Q: The target is a DUF4440 domain-containing protein from Enterobacterales, and the binder is a 68-residue minibinder. Here are the two chains.
Target: MLIDTLIDLEQSLHFDKRNNREWLESILHPDFKEIARSGRMVTRAETIESLANEMSPQPLLSFDYRLALVEEKCALLNYQTSQVDGSQAALRASMWVLTDAGHWQLFFHQGTPTAEVD
Starting binder: SDSPRARRRRINEAAFRALKKQLAEYREVRAEGGDPEQLERLAEIIRALVEELMKDPSFRARVERALQ
How does the starting design sit?

A: Two binder helices do the work. In helix 1, Arg10 forms a salt bridge with target Asp64, Lys21 forms one with target Asp8, Ile11 and Ala14 rest against target Phe63, Ala15 meets target Leu61, and Ala18 and Gln22 touch target Phe15. In helix 2, Arg41 pairs with target Asp16, Ile45 covers target Phe15, Asp16 and Pro59, and Leu49 and Glu52 lie along target Val84, with Glu52 also reaching Asp85. So the site is a greasy patch ringed by acids. Both the structures and the binding outcomes discussed here are computed from models of the complex, not measured.

Q: The first round is Glu37Lys + Phe59Met. Does this variant bind more tightly than the baseline?

A: Neither old residue, Glu37 in helix 2 or Phe59 in helix 3, has a steady target contact. The prediction is no: binding is essentially unchanged, and the baseline stays. Lys37 and Met59 make no steady contact either, which probably explains the small effect.

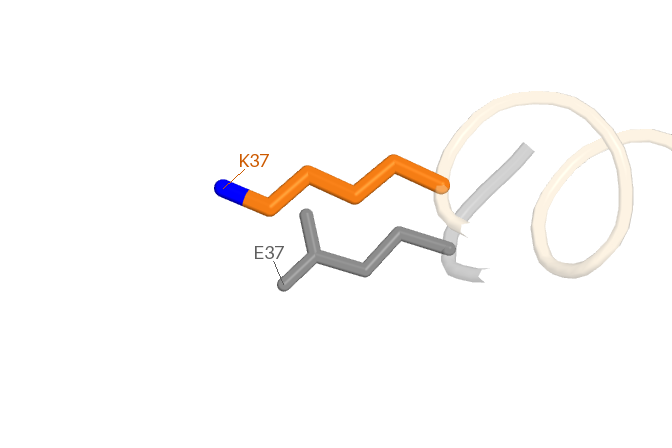
Binder mutation Glu37Lys, with the old side chain in gray and the new one in orange; no target residue is close enough to be drawn in blue. Each close-up shows one of several predicted models, with close polar atoms joined by dashes; the text counts only contacts that most of the models share.

Q: Next, Ile11Val + Gln22Tyr in helix 1. Would it outcompete the baseline?

A: Ile11 rests on target Phe63 and Gln22 on target Phe15. Plausibly it would lose, and by a large predicted margin, so the baseline stays. Yet Val11 keeps Phe63, Tyr22 keeps Phe15 and adds target Pro59, and binder Lys21 now touches Phe15. The one unfavorable sign is binder Glu25 coming near target Asp16, where like charges may repel. The contacts don't otherwise explain so large a drop.

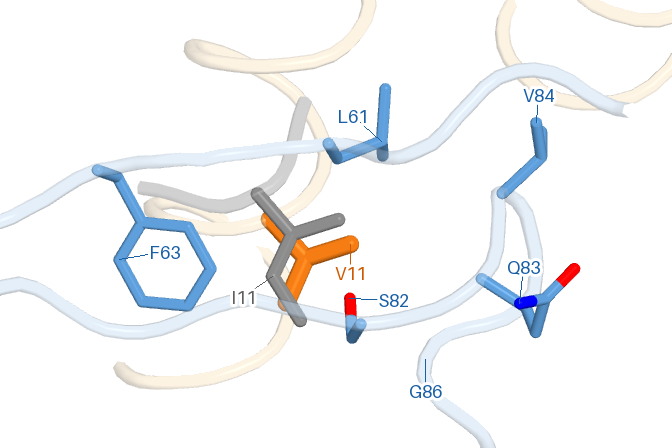
Binder mutation Ile11Val beside target Leu61, Phe63, Ser82, Gln83, Val84 and Gly86.

Q: Predict the outcome of Ser1Glu + Ile11Pro + Arg41Tyr on complex formation.

A: Ser1 only grazes target Asp118, Ile11 covers target Phe63, and Arg41 holds target Asp16 by a salt bridge. Complex formation is predicted to be strongly disfavored, and the baseline stays. The model gives no reliable placement for any of the three new residues. Proline tends to break helices, so Pro11 is a likely contributor, though the round doesn't isolate it.

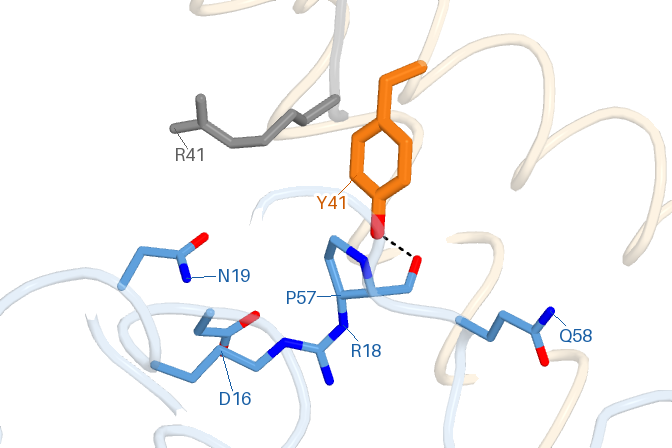
Binder mutation Arg41Tyr near target Asp16, Arg18, Asn19, Pro57 and Gln58.

Q: Is Arg7Asn + Ala15Val harmful or helpful?

A: Arg7 lightly brushes target Phe63, Gln80, Thr81, Gly86 and Ala89, while Ala15 sits on target Leu61. The pair is predicted to be very harmful, so the baseline stays. Asn7 loses steady contact, perhaps because it is shorter, while Val15 still meets Leu61. The contacts lost were faint, so they hardly account for the size of the fall.

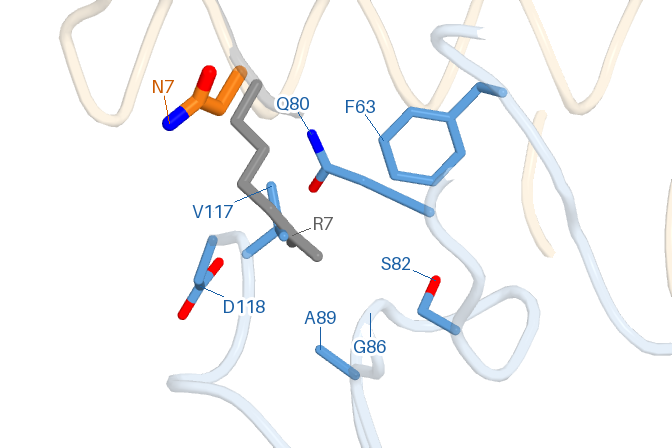
Binder mutation Arg7Asn near target Phe63, Gln80, Ser82, Gly86, Ala89, Val117 and Asp118.

Q: Now Arg17Leu + Lys21Glu. Does it bind more tightly than the baseline?

A: Arg17 lightly touches target Ser62 and Phe63, and Lys21 has its salt bridge with target Asp8. No; predicted binding is essentially unchanged, and the baseline stays. Leu17 has no steady contact, and Glu21, now negative, gives up Asp8 for a faint touch on target Gln11. Binder Gln38 gains a hydrogen bond to target Asp16, which may offset the loss.

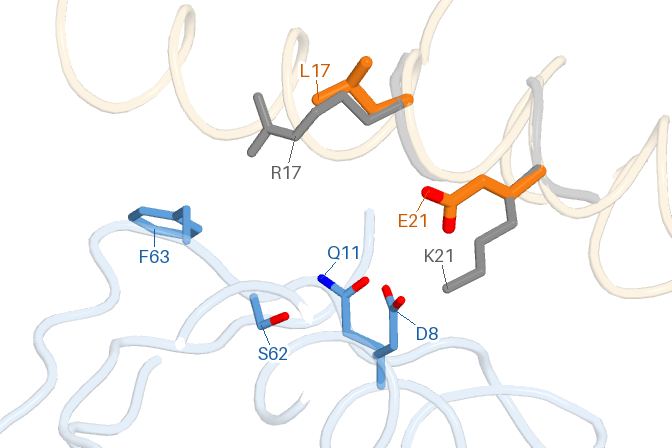
Binder mutations Lys21Glu and Arg17Leu near target Asp8, Gln11, Ser62 and Phe63.

Q: Would Asp2Glu + Arg7Tyr outcompete the baseline?

A: Asp2 grazes target Asp118, and Arg7 has the faint contacts already described. Yes, plausibly it would: the prediction is better binding, and both mutations carry forward into a new baseline. Tyr7 hydrogen-bonds to the backbone of target Gly86, while Glu2 has no steady contact. Binder Arg10 now also covers target Phe63, and Ile11 reaches Gly86. Tyrosine, both aromatic and polar, probably suits this mixed spot, though the two mutations were not separated.

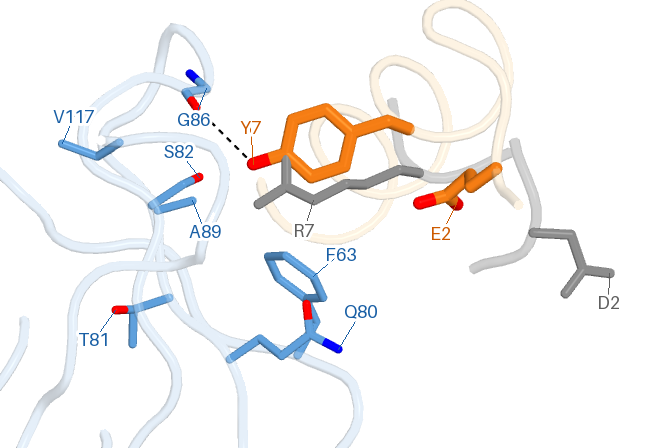
Binder mutations Arg7Tyr and Asp2Glu near target Phe63, Gln80, Thr81, Ser82, Gly86, Ala89 and Val117.

Q: On that baseline, predict the outcome of Ile11Ser + Gln22Tyr.

A: Ile11 covers target Phe63 and Gly86, and Gln22 touches target Phe15. Complex formation is predicted to be strongly disfavored; the baseline stays. Ser11 makes only slight contact with target Leu61, Phe63 and Ser82, while Tyr22 keeps Phe15. Elsewhere, binder Ala18 loses Phe15, Lys21 loses its bridge to target Asp8, and Leu42 loses target Asp16. A small polar serine is probably a poor substitute against a greasy surface.

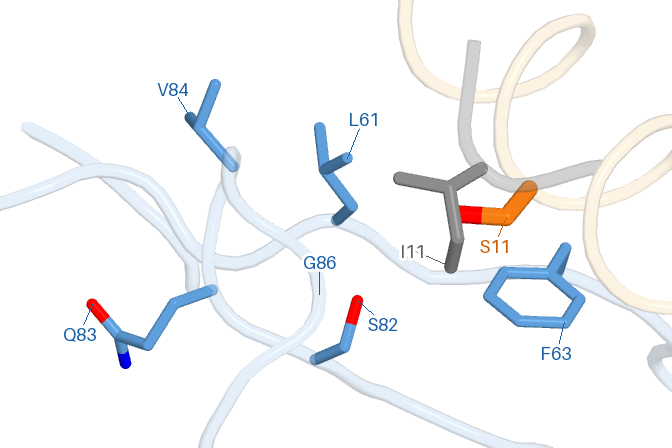
Binder mutation Ile11Ser beside target Leu61, Phe63, Ser82, Gln83, Val84 and Gly86.

Q: Is Arg10Met + Ala14Gly + Ala18Leu harmful or helpful?

A: Arg10 covers target Phe63 and bridges to target Asp64, Ala14 also meets Phe63, and Ala18 meets target Phe15. The prediction is harmful, by a large margin, and the baseline stays. None of the new residues can be placed with confidence. Uncharged methionine cannot replace the salt bridge to Asp64, a plausible part of the loss, but the three mutations are not separated.

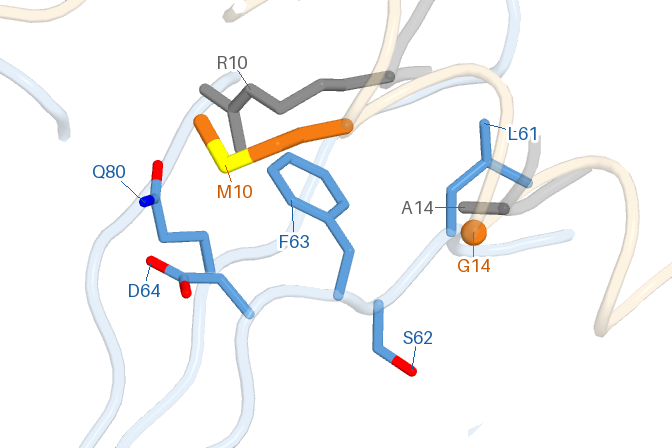
Binder mutations Arg10Met and Ala14Gly near target Leu61, Ser62, Phe63, Asp64 and Gln80.

Q: What about Ile11Trp + Glu52Leu? Does it bind more tightly?

A: Ile11 rests on target Phe63 and Gly86, and Glu52 on target Val84 and Asp85. No; predicted binding is far weaker, and the baseline stays. Trp11 does find target Leu61, Val84, Asp85 and Gly86, plus a hydrogen bond to target Ser82. But Leu52 only skims Val84, and binder Leu42 and Ile45 both lose target Asp16. Tryptophan's bulk may be disturbing the fit between the chains.

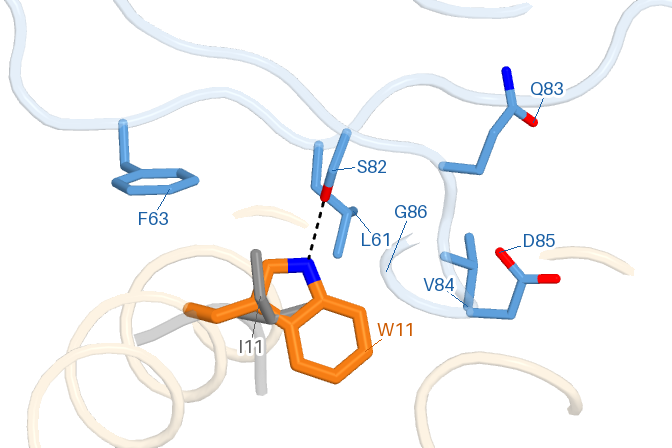
Binder mutation Ile11Trp beside target Leu61, Phe63, Ser82, Gln83, Val84, Asp85 and Gly86.

Q: Would Phe16Leu + Ala48Ile outcompete the baseline?

A: Phe16 has no steady target contact, and Ala48 in helix 2 only grazes target Val84. Yes, plausibly: binding is predicted to improve, and both mutations join the baseline. Leu16 still touches nothing steadily, but Ile48 lies firmly against target Pro59 and Val84. A larger nonpolar side chain likely covers that greasy surface better.

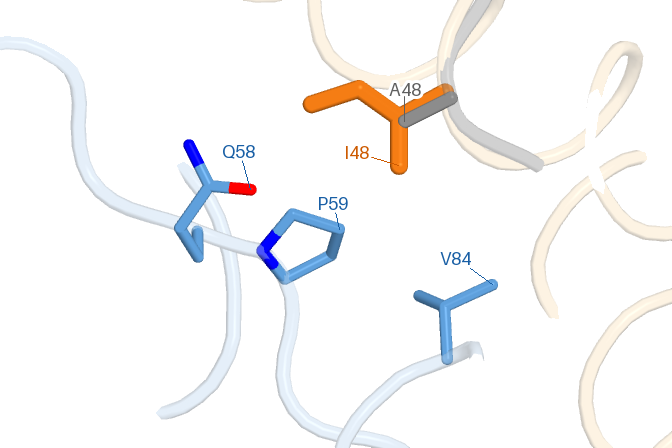
Binder mutation Ala48Ile near target Gln58, Pro59 and Val84.

Q: Predict the outcome of Leu49Phe + Glu52Asp.

A: Leu49 meets target Val84, and Glu52 meets target Val84 and Asp85. Complex formation is predicted to be strongly disfavored, and the baseline stays. Phe49 touches more of the target, namely Phe15, Pro59, Leu61 and Val84, while Asp52 keeps only Val84. The contact list doesn't explain the result; phenylalanine may simply be too large here.

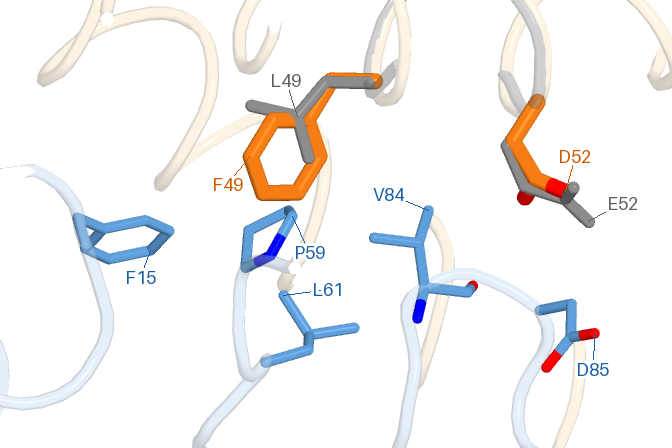
Binder mutations Leu49Phe and Glu52Asp near target Phe15, Pro59, Leu61, Val84 and Asp85.

Q: Is Ile11Val + Gln22Asn + Gln38Arg harmful or helpful?

A: Ile11 covers target Phe63 and Gly86, Gln22 touches target Phe15, and Gln38 hydrogen-bonds to target Asp16. The trio is predicted to be helpful, and all three mutations enter the baseline. Val11 keeps Gly86 but not Phe63, and Asn22 keeps Phe15. Arg38 forms a salt bridge with Asp16, a likely benefit of placing positive charge beside an acid. Binder Lys21 swaps a hydrogen bond to target Gln11 for contact with Phe15, and binder Glu44 and Ile45 reach target Pro57.

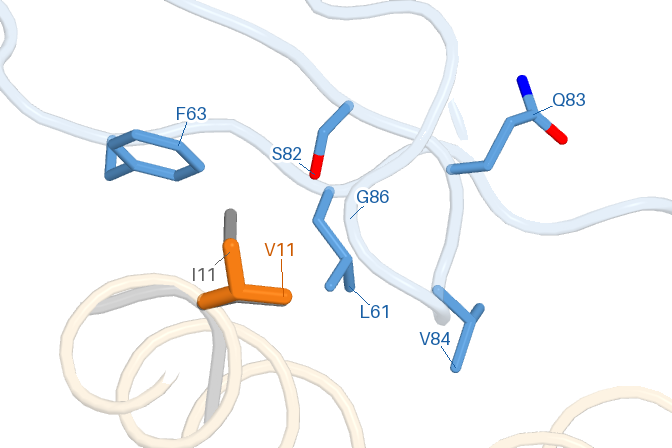
Binder mutation Ile11Val beside target Leu61, Phe63, Ser82, Gln83, Val84 and Gly86.

Q: Does Arg41Thr + Glu52Asp bind more tightly than this new baseline?

A: Arg41 now touches and hydrogen-bonds to target Asn19, and Glu52 spans target Val84 and Asp85. No; predicted binding is essentially unchanged, and the baseline stays. Thr41 rests on target Asp16, and Asp52 keeps Val84. Binder Lys21 loses target Phe15, and Glu44 and Ile45 lose target Pro57. Those losses would suggest some penalty, so the contacts don't explain the tie.

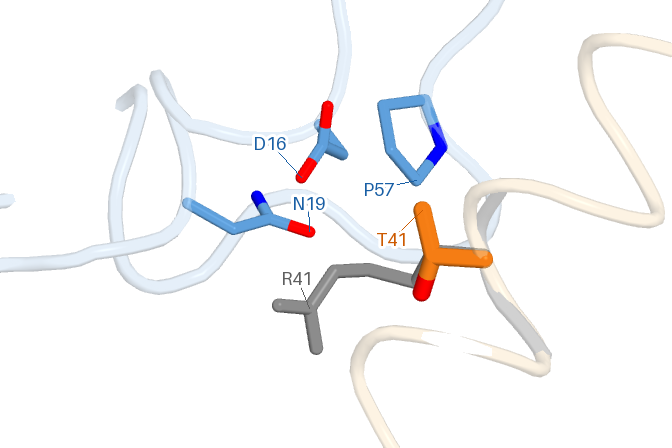
Binder mutation Arg41Thr near target Asp16, Asn19 and Pro57.

Q: Would Arg8Gln + Arg10Glu + Val11Ala outcompete the baseline?

A: Arg8 hydrogen-bonds to the backbone of target Asp85, Arg10 covers target Phe63 and bridges to target Asp64, and Val11 meets target Gly86. Plausibly it would lose, with much weaker binding predicted; the baseline stays. None of the three new residues holds a steady contact. Binder Tyr7 also loses Gly86 and target Val117, and Leu49 loses target Val84. Glu10 puts negative charge where Asp64 had a positive partner, a likely source of repulsion.

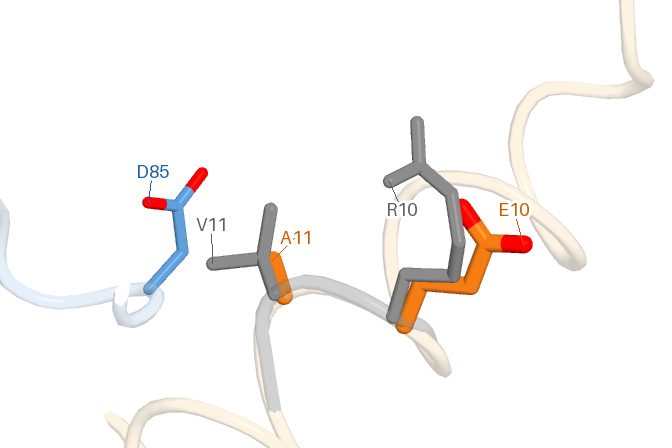
Binder mutations Val11Ala and Arg10Glu near target Asp85, with the old binder laid onto the new pose.

Q: Predict the outcome of Arg38Lys + Arg41Tyr.

A: Arg38 bridges to target Asp16, and Arg41 engages target Asn19. Complex formation is predicted to be disfavored, and the baseline stays. Lys38 only skims Asp16 and target Lys17, so keeping the charge doesn't keep the bridge. Tyr41 touches Asn19 and target Pro57, and binder Lys21 gains a hydrogen bond to target Gln11. Against that, binder Ile45 loses Asp16 and target Pro59, and binder Glu25 nears Asp16, where like charges may repel.

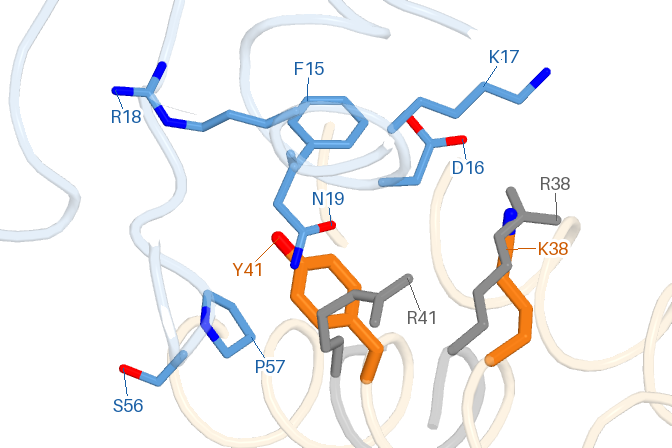
Binder mutations Arg41Tyr and Arg38Lys near target Phe15, Asp16, Lys17, Arg18, Asn19, Ser56 and Pro57.

Q: Is Lys21Val + Glu44Thr harmful or helpful?

A: Lys21 bridges to target Asp8 and touches target Gln11 and Phe15, while Glu44 rests on target Pro57. The pair is predicted to be harmful, and the baseline stays. Neither Val21 nor Thr44 keeps a steady contact, although binder Arg8 now touches target Asp85 and hydrogen-bonds to the backbone of target Val84. Losing the Asp8 bridge may matter, but Lys21Glu lost it earlier with no predicted penalty, so the cause stays open.

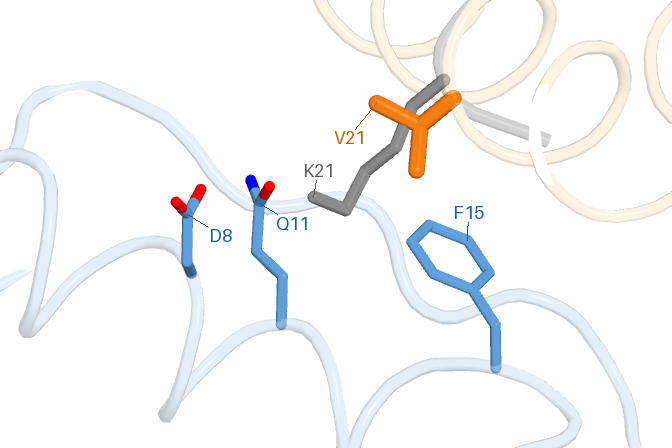
Binder mutation Lys21Val near target Asp8, Gln11 and Phe15.

Q: Does Arg41Gln + Ile48Leu + Glu52Leu bind more tightly?

A: Arg41 contacts and hydrogen-bonds to target Asn19, Ile48 covers target Pro59 and Val84, and Glu52 meets Val84 and target Asp85. No; predicted binding is weaker, and the baseline stays. Gln41 keeps the hydrogen bond, Leu48 keeps both its contacts, and Leu52 keeps Val84 but not Asp85. Binder Glu44 and Ile45 lose target Pro57, as they did in the tied Arg41Thr round, so that loss alone doesn't explain the result.

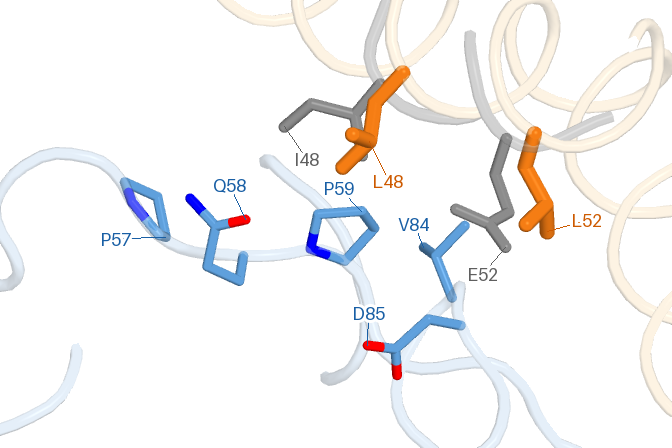
Binder mutations Ile48Leu and Glu52Leu near target Pro57, Gln58, Pro59, Val84 and Asp85.

Q: Would Leu42Arg + Glu44Leu outcompete the baseline?

A: Leu42 rests on target Asp16 and Glu44 on target Pro57. Plausibly it would lose, by a large predicted margin, and the baseline stays. Arg42 gains a salt bridge with target Asp8 and a hydrogen bond to target Gln11, and Leu44 meets target Phe15, but the whole binder settles differently. Binder Arg10 loses target Phe63 and Asp64, and Ala15 loses target Leu61. Binder Glu37 pairs with target Lys17 but sits near Asp16, and binder Glu25 sits near target Asp4. The new charge pair probably doesn't repay those losses.

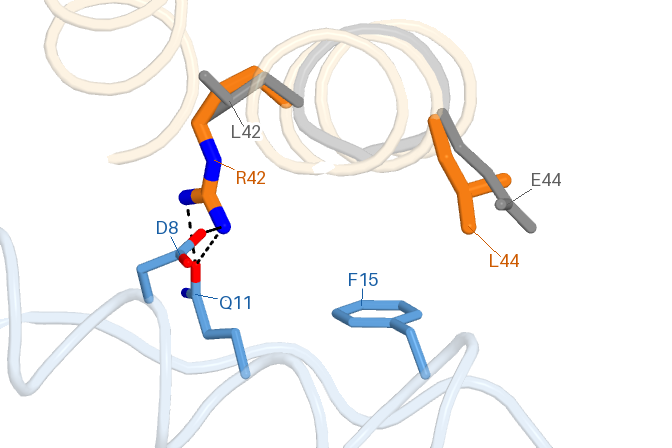
Binder mutations Leu42Arg and Glu44Leu near target Asp8, Gln11 and Phe15, with the old binder laid onto the new pose.

Q: Which design comes out best overall?

A: The one set by Ile11Val + Gln22Asn + Gln38Arg, which also carries Asp2Glu, Arg7Tyr, Phe16Leu and Ala48Ile. It is predicted to bind far better than the starting design, and its modeled interface is confident. Whether it binds in reality is unknown.
Best design: SESPRAYRRRVNEAALRALKKNLAEYREVRAEGGDPERLERLAEIIRILVEELMKDPSFRARVERALQ

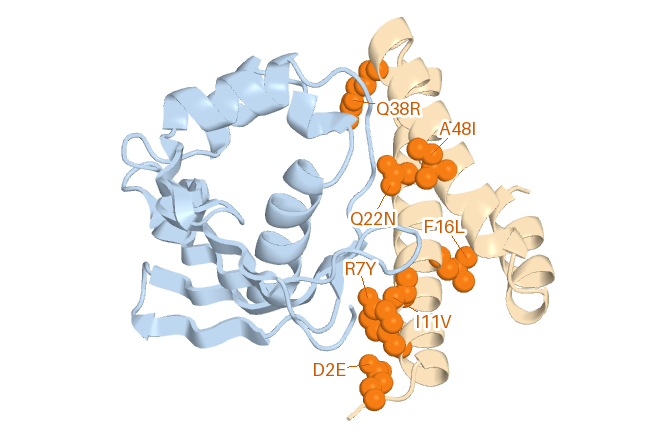
The whole final complex, with the target in pale blue, the binder in pale orange, and the side chains that differ from the start as orange spheres.

Q: So what does this target want from a binder?

A: The predictions favor a nonpolar core with positive charge around it. In helix 1, they favor Tyr7 beside target Gly86 and Arg10 against target Phe63 and Asp64; both rounds that replaced Arg10 fell far behind, though always with other mutations. Position 11 favors a mid-sized nonpolar residue: isoleucine and valine both appear in baselines, while serine, alanine, tryptophan and proline appear only in losing combinations. Position 22 accepts glutamine or asparagine beside target Phe15, and tyrosine there featured in two large losses.

In helix 2, they favor Arg38 facing target Asp16, with lysine looking weaker, and nonpolar residues at 45, 48 and 49 over target Pro59, Val84 and their neighbors. Isoleucine at 48 looks better than alanine, and leucine at 49 safer than phenylalanine. Leu42 is also worth keeping, since its one replacement came with a shifted binder. Position 52 seems to prefer an acid: aspartate tied once and lost once, while leucine lost both times. Lys21 and Arg41 make useful-looking contacts, but each had a replacement that tied, so their importance is less certain.

What the predictions advise against is negative charge near target Asp64 or Asp16, proline within helix 1, and bulk added merely to gain contacts. More contacts did not reliably mean better predicted binding. Most mutations were tested together, so these are leanings to test, not rules.